# Reading an antibody interface with a DUF2442 protein

The starting design is an antibody Fv whose heavy and light chains both sit against a DUF2442 domain-containing protein from Halodesulfovibrio. Every structure and binding outcome described here is a computed prediction, not a measurement.

Target sequence: MEQVHQQKAAKMPPFTKYTYSREGIDCVLFFDEKRKWRITINGITPDAKFKKPDTCLEELVANEVMTAWGVGSEILALVPIELDLWERHKA

Starting design: VH: EVKLVESGGGLVQPGGSLKLSCATSGFTVSKFFMYWVRQNSEKRLEWVAFISGGLGRTFYADIVKGRFTISRDNAKNTLYLQMSRLKSEDTAMYYCTRALFYYDKDDYDFLIIHDWGQGTLVTVSA VL: DIQMTQTTSSLSASLGDRVTISCRASQDIEQDVNWYQQKPDGTVKLLIFYSDELESGVPSRFSGSGSGTDYSLTISNLEQEDIATYFCQQTFRIPRTFGGGTKLEIL

Numbering runs sequentially along each chain, without an antibody scheme. Binder residues are marked heavy or light, and unmarked residues belong to the target.

The heavy chain covers a helical stretch of the target, with heavy Phe33 against Glu58, Ala62 and Asn63, and heavy Phe101 against Thr55 and Glu58. The light chain supplies complementary charges: its aspartates pair with Lys8, Lys11 and Lys52, while light Arg96 pairs with Glu58. This design is the first lead.

## 1. Heavy 32 and 33

The variant with leucine in place of heavy Phe32 and methionine in place of heavy Phe33 has predicted binding on par with the current lead. Heavy Leu32 gives up a glancing contact with Asn63, while heavy Met33 keeps Glu58 and Asn63 but loses Ala62. A flexible hydrophobic side chain apparently covers much of what the ring does. Neither replacement is kept.

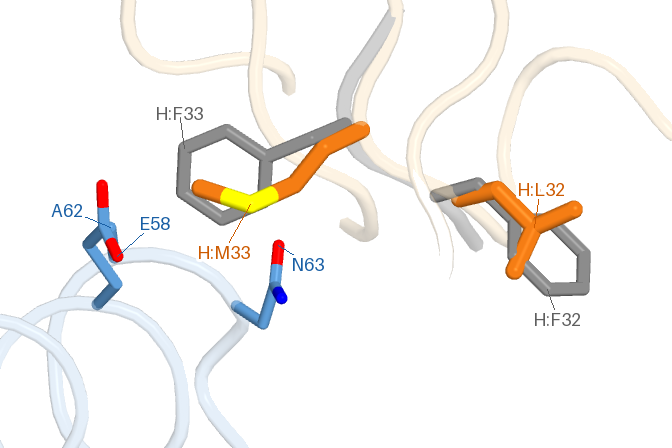
Heavy Leu32 and heavy Met33 with target Glu58, Ala62 and Asn63, showing old side chains in gray, new ones in orange and target residues in blue. Each close-up shows one of several predicted models, with close polar atoms joined by dashes; only those that persist from model to model count as bonds in the text.

## 2. Heavy 53

With proline in place of heavy Gly53, the binder is predicted to hold the target more loosely than the current lead does. The glycine backbone hydrogen-bonds to Asn63, whereas the variant has no reliable pose. Proline lacks an amide hydrogen and restricts the backbone, which may not suit the loop in this sequence. The lead stands.

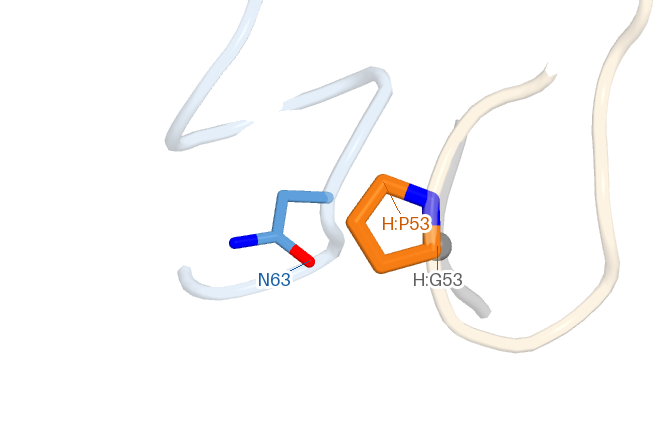
Proline in place of heavy Gly53, with target Asn63.

## 3. Heavy 33 and 108, light 92 and 94

The binder takes tyrosine in place of heavy Phe33, aspartate in place of heavy Tyr108, tyrosine in place of light Phe92 and arginine in place of light Ile94, and its predicted affinity rises.

Light Ile94 merely rests against Glu58, but the arginine forms salt bridges with Asp54 and Glu58 and hydrogen-bonds to the Ile81 backbone. Heavy Asp108 turns a faint contact with Lys51 into a salt bridge. Heavy Tyr33, with its added hydroxyl, hydrogen-bonds to the backbone of Glu58 and Glu59, while light Tyr92 remains peripheral. Better charge matching plausibly helps, though no single replacement can take the credit. All four are carried forward.

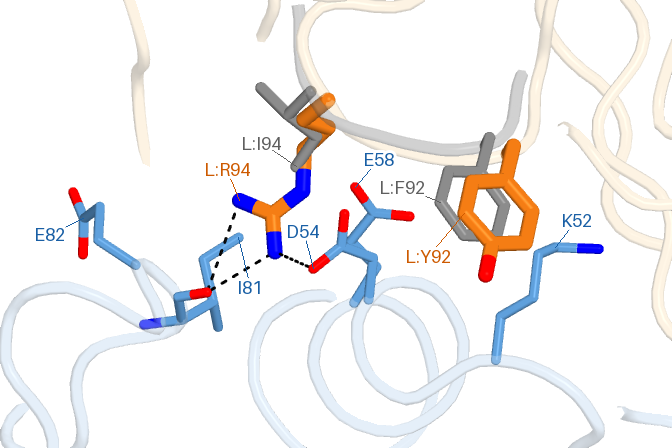
New light Arg94 and light Tyr92, with target Lys52, Asp54, Glu58 and Ile81.

## 4. Heavy 52 and light 94

The predicted consequence of arginine in place of heavy Ser52 and leucine in place of light Arg94 is greatly weakened binding. In the lead, the serine nestles against Ala62 and bonds to its backbone, and light Arg94 engages Asp54 and Glu58. The variant cannot be placed reliably, so crowding near Ala62 and lost charge pairing are only possible explanations. Both replacements are dropped.

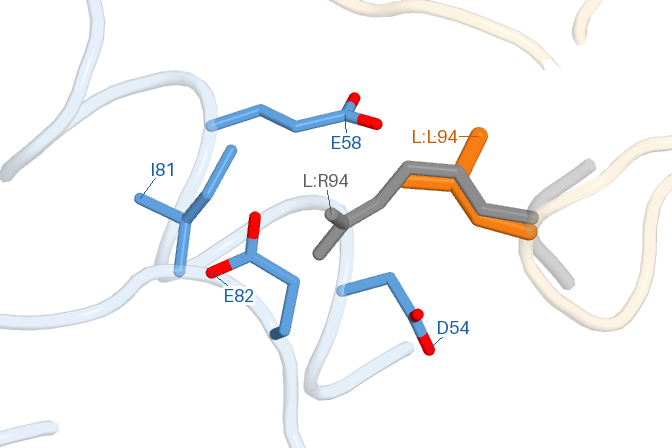
Leucine in place of light Arg94, with target Asp54, Glu58 and Ile81.

## 5. Heavy 101

For the variant with tyrosine in place of heavy Phe101, modelled binding is level with the current lead. The ring still lies on Thr55 and Glu59 and adds packing and a hydrogen bond to Glu58, but heavy Tyr33 loses its bond to the Glu59 backbone. Gain and loss may cancel, and phenylalanine stays.

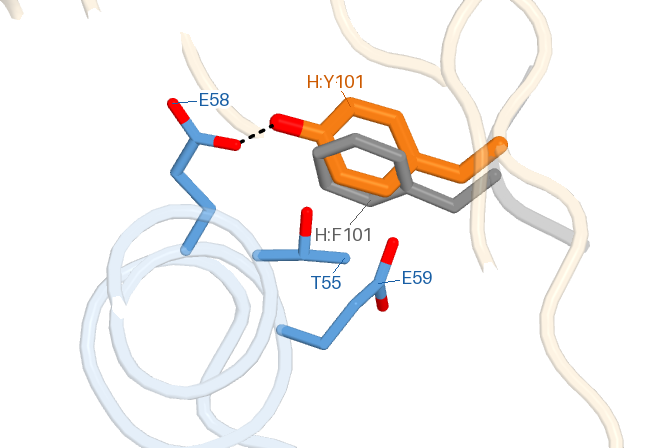
Tyrosine in place of heavy Phe101, with target Thr55, Glu58 and Glu59.

## 6. Light 96

With leucine in place of light Arg96, the binder is expected to hold on far more loosely. The salt bridge to Glu58 disappears, and leucine finds no lasting contact. Nearby, light Arg94 loses its bridge to Asp54, although light Arg93 gains one. This isolated replacement suggests that positive charge facing Glu58 matters greatly. The arginine stays.

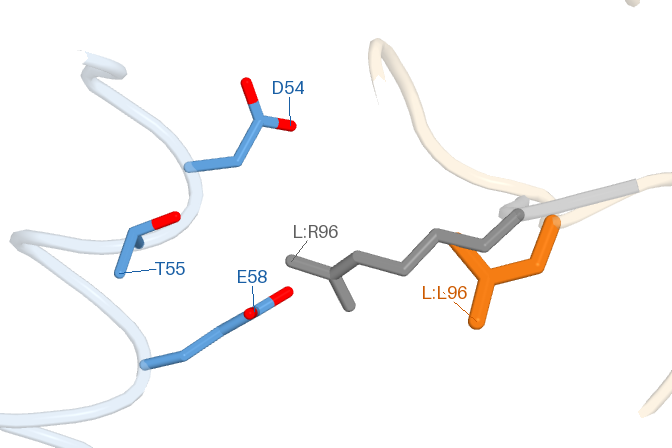
Leucine in place of light Arg96, with target Asp54, Thr55 and Glu58.

## 7. Heavy 53 and 54

The binder receives proline in place of heavy Gly53 and serine in place of heavy Gly54, and its computed affinity rises sharply. Proline trades the backbone hydrogen bond to Asn63 for packing against it. Serine, like the glycine before it, only brushes Asn63 and Glu64, and heavy Tyr33 and heavy Ser52 both give up some hydrogen bonding.

These contacts do not explain the gain. Replacing adjacent glycines may stiffen the loop in a useful shape. Proline alone fares worse in variant 2, so its effect seems to depend on the serine or on the replacements adopted since. The pair joins the current lead.

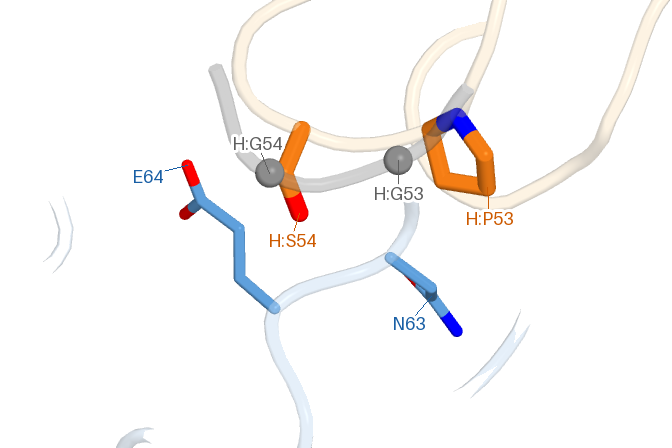
New heavy Pro53 and heavy Ser54, with target Asn63 and Glu64.

## 8. Heavy 52, 57 and 109, light 50

Tyrosine in place of heavy Ser52, valine in place of heavy Arg57, alanine in place of heavy Asp109 and glutamine in place of light Tyr50 together bring much weaker predicted binding. In the lead, heavy Ser52 touches Ala62, heavy Arg57 bonds to the Leu76 and Val79 backbone, heavy Asp109 bonds to Lys51, Lys52 and Thr55, and light Tyr50 lies against Lys8. No dependable pose emerges to show which disruption matters most. The lead is unchanged.

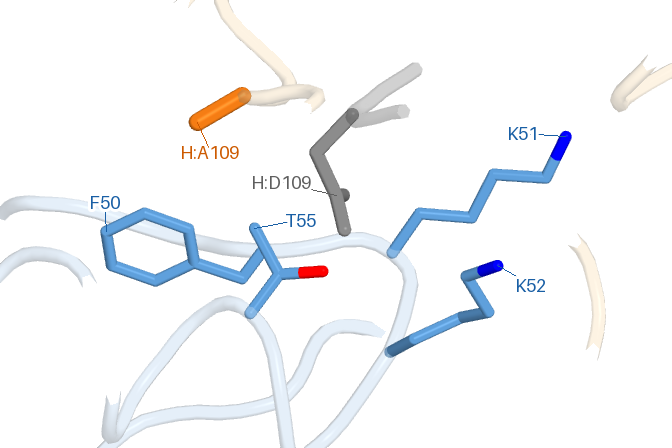
Alanine in place of heavy Asp109, with target Phe50, Lys51, Lys52 and Thr55.

## 9. Heavy 52

The variant with asparagine in place of heavy Ser52 has far weaker predicted binding than the current lead. Serine fits against Ala62, while asparagine leaves the complex without a trustworthy pose. Since even this modest, still polar enlargement is costly, the space is probably tight, which would also fit variants 4 and 8. Serine is retained.

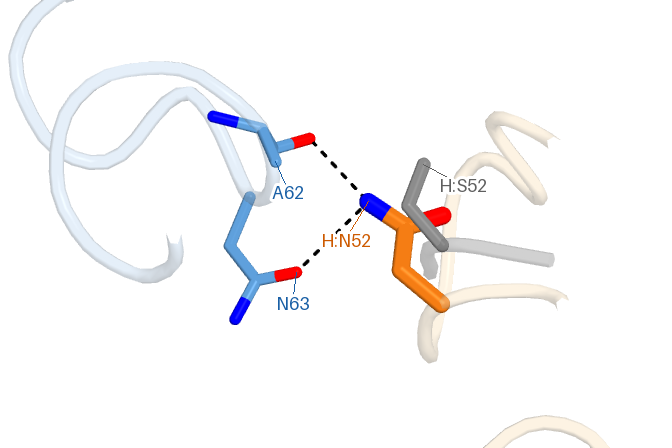
Asparagine in place of heavy Ser52, with target Ala62 and Asn63.

## 10. Heavy 111

With phenylalanine in place of heavy Leu111, the binder is predicted to grip the target more tightly. The leucine only grazes Glu58, and the phenylalanine only grazes Lys52, but the surrounding contacts shift. Heavy Phe101 gains packing on Glu58, heavy Asp108 switches its salt bridge from Lys51 to Lys36, and heavy Asp106 takes over a backbone bond to Lys36 from heavy Asp107. The ring may therefore act indirectly, by shaping its loop. This variant becomes the current lead.

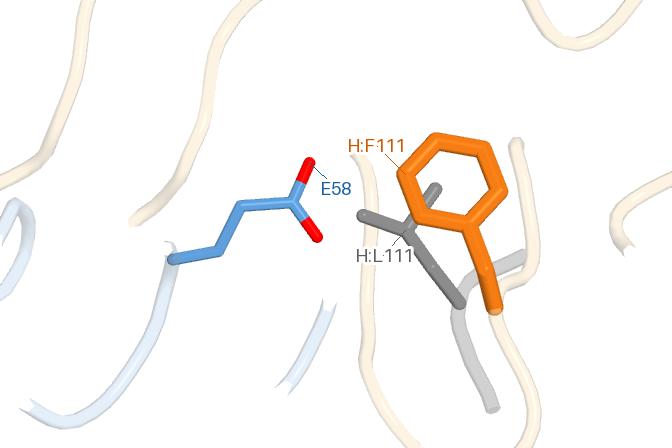
Phenylalanine in place of heavy Leu111, with target Glu58.

## 11. Heavy 106, light 93, 94 and 96

The binder takes glutamine in place of heavy Asp106, tyrosine in place of light Arg93, phenylalanine in place of light Arg94 and asparagine in place of light Arg96, and its predicted affinity falls steeply. The original residues contact Lys36, Pro53, Asp54 and Glu58, among others; the new pose is too uncertain to read. Stripping positive charge from beside the acidic helix is a likely cause, consistent with variant 6. Nothing is kept.

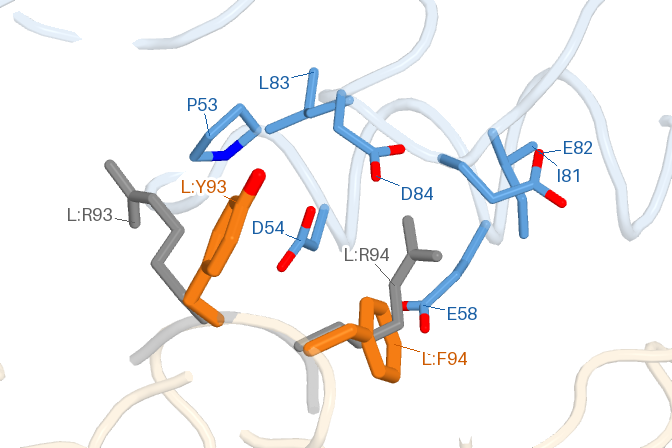
New light Phe94 and light Tyr93, laid onto the earlier design's pose, with target Pro53, Asp54, Glu58 and Ile81.

## 12. Heavy 52 and light 93

The expected result of aspartate in place of heavy Ser52 and glycine in place of light Arg93 is severely weakened binding. The lead's residues rest on Ala62 and Pro53 respectively, and the variant has no credible placement. Aspartate is about as large as asparagine and may be similarly cramped, though the glycine could also loosen its own loop. The lead stands.

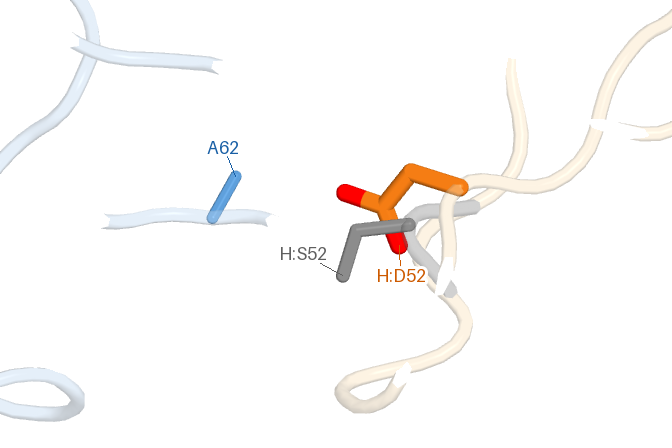
Aspartate in place of heavy Ser52, with target Ala62.

## 13. Heavy 57, 109 and 111, light 96

This variant has asparagine in place of heavy Arg57, glutamate in place of heavy Asp109, valine in place of heavy Phe111 and glycine in place of light Arg96, and its modelled binding is far weaker. The replacements alter the residues that bond to Leu76, Val79, Thr55 and Glu58, and remove the ring near Lys52. With the pose unresolved, the causes cannot be separated, though losing light Arg96 might be enough. None is adopted.

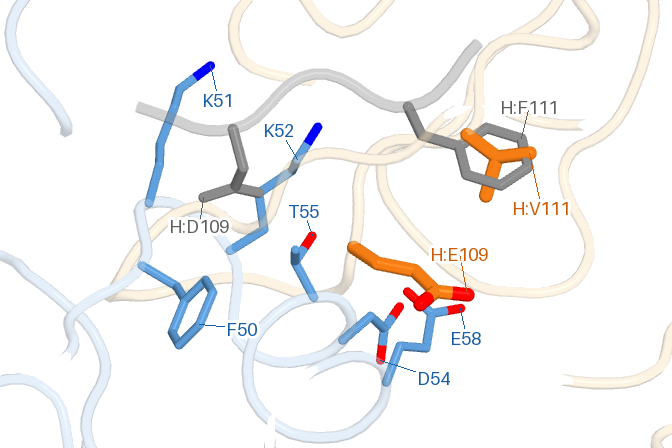
New heavy Glu109 and heavy Val111, laid onto the earlier design's pose, with target Phe50, Lys51, Lys52 and Thr55.

## 14. Heavy 33 and 110, light 50 and 94

With phenylalanine in place of heavy Tyr33, tryptophan in place of heavy Phe110, phenylalanine in place of light Tyr50 and glycine in place of light Arg94, the predicted hold is much looser. In the lead, heavy Tyr33 bonds to the Glu58 backbone, heavy Phe110 skims Lys51 and Lys52, and light Tyr50 covers Lys8. Glycine cannot reproduce the arginine's bridges to Asp54 and Glu58, but without a reliable pose that is just one candidate cause. The variant is set aside.

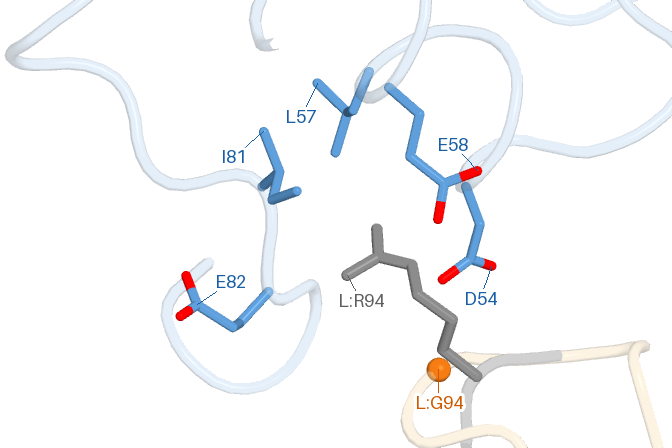
Glycine in place of light Arg94, with target Asp54, Glu58 and Ile81.

## 15. Light 92

The binder regains phenylalanine in place of light Tyr92, and its computed affinity holds steady. Either ring makes only marginal contact with Lys52 and Asp54. The hydroxyl therefore seems dispensable and probably contributes little to variant 3. The lead keeps tyrosine.

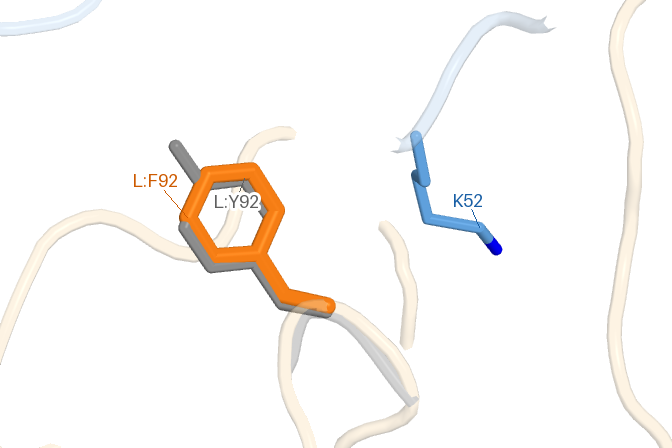
Phenylalanine in place of light Tyr92, with target Lys52.

## 16. Heavy 54

The predicted effect of aspartate in place of heavy Ser54 is weakened binding. Serine lightly touches Asn63 and Glu64, and aspartate only Asn63. Elsewhere, heavy Phe59 loses Glu82 while heavy Arg57 gains Ala77, so the contacts give no clear explanation. Repulsion from Glu64 is one possibility. Serine stays.

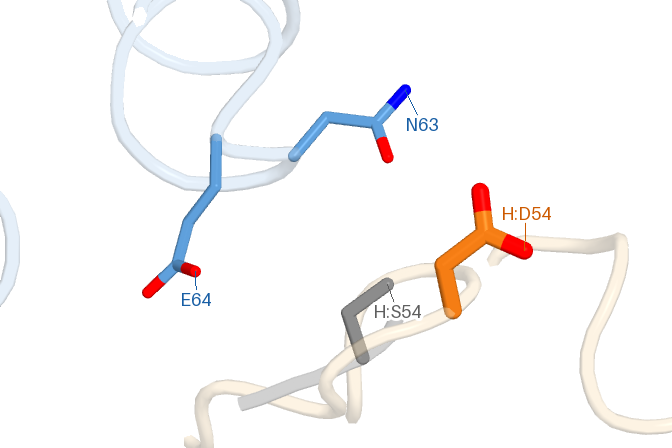
Aspartate in place of heavy Ser54, with target Asn63 and Glu64.

## 17. Heavy 33, 103, 110 and 111

The variant with tryptophan in place of heavy Tyr33, threonine in place of heavy Tyr103, leucine in place of heavy Phe110 and histidine in place of heavy Phe111 has weaker predicted binding. Tryptophan loses the bond to the Glu58 backbone but reaches Glu59 and Ala62. Threonine gives up the tyrosine's packing on target Phe50 and its bond to Glu59, and the other replacements lose faint lysine contacts. The loop may need its larger rings for both contact and shape. The lead is retained.

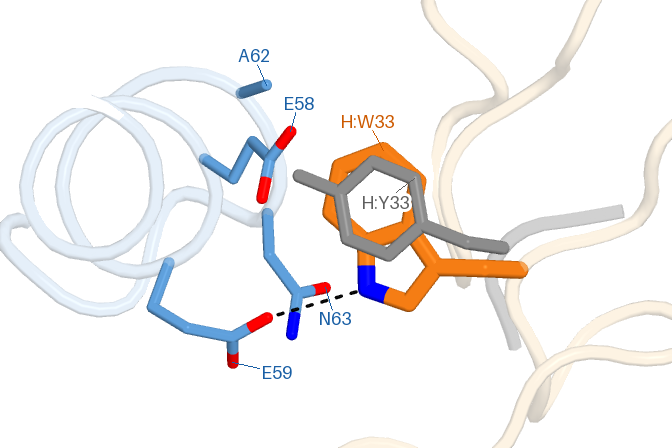
Tryptophan in place of heavy Tyr33, with target Glu58, Glu59, Ala62 and Asn63.

## 18. Heavy 109

With proline in place of heavy Asp109, the binder is expected to hold the target more loosely. Proline still lies against target Phe50 and Thr55, but the hydrogen bonds to Lys51, Lys52 and Thr55 vanish. Packing alone apparently cannot substitute for that polar network. Aspartate stays.

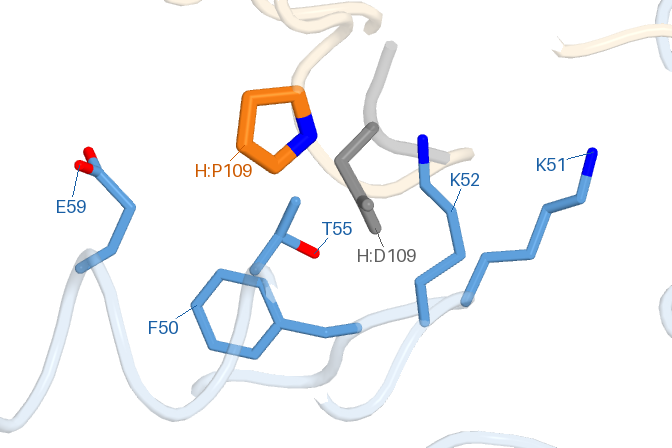
Proline in place of heavy Asp109, with target Phe50, Lys51, Lys52 and Thr55.

## The resulting design

The best design overall is variant 10, with predicted binding far stronger than at the start and a confidently modelled interface. It carries heavy Tyr33, heavy Pro53, heavy Ser54, heavy Asp108, heavy Phe111, light Tyr92 and light Arg94.

Final design: VH: EVKLVESGGGLVQPGGSLKLSCATSGFTVSKFYMYWVRQNSEKRLEWVAFISPSLGRTFYADIVKGRFTISRDNAKNTLYLQMSRLKSEDTAMYYCTRALFYYDKDDDDFFIIHDWGQGTLVTVSA VL: DIQMTQTTSSLSASLGDRVTISCRASQDIEQDVNWYQQKPDGTVKLLIFYSDELESGVPSRFSGSGSGTDYSLTISNLEQEDIATYFCQQTYRRPRTFGGGTKLEIL

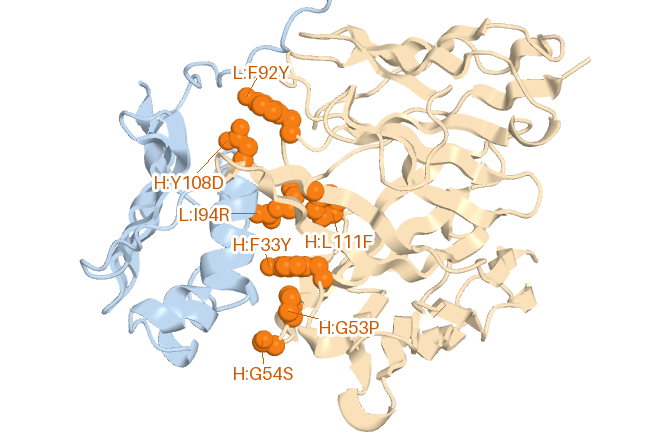
The whole final complex, with the target in pale blue, the binder in pale orange and side chains that differ from the start as orange spheres.

## What this target wants

The predictions favor matching charge patch by patch. Arginines at light 94 and 96 face the acidic helix around Asp54 and Glu58, while aspartates on both chains meet Lys8, Lys11, Lys36, Lys49, Lys51 and Lys52. Heavy 109 is best left as aspartate, hydrogen-bonding to Thr55 and the neighboring target backbone.

They also favor aromatic rings at heavy 33, 101 and 103 against the helix and target Phe50, although methionine is tolerated at heavy 33. Loop shape appears to count too, with proline and serine together at heavy 53 and 54, and phenylalanine at heavy 111.

The changes to avoid, by these predictions, are enlarging heavy Ser52 beside Ala62, placing an acid at heavy 54 near Glu64, removing the hydrogen bonds of heavy Asp109, and neutralizing the light-chain arginines that face Glu58.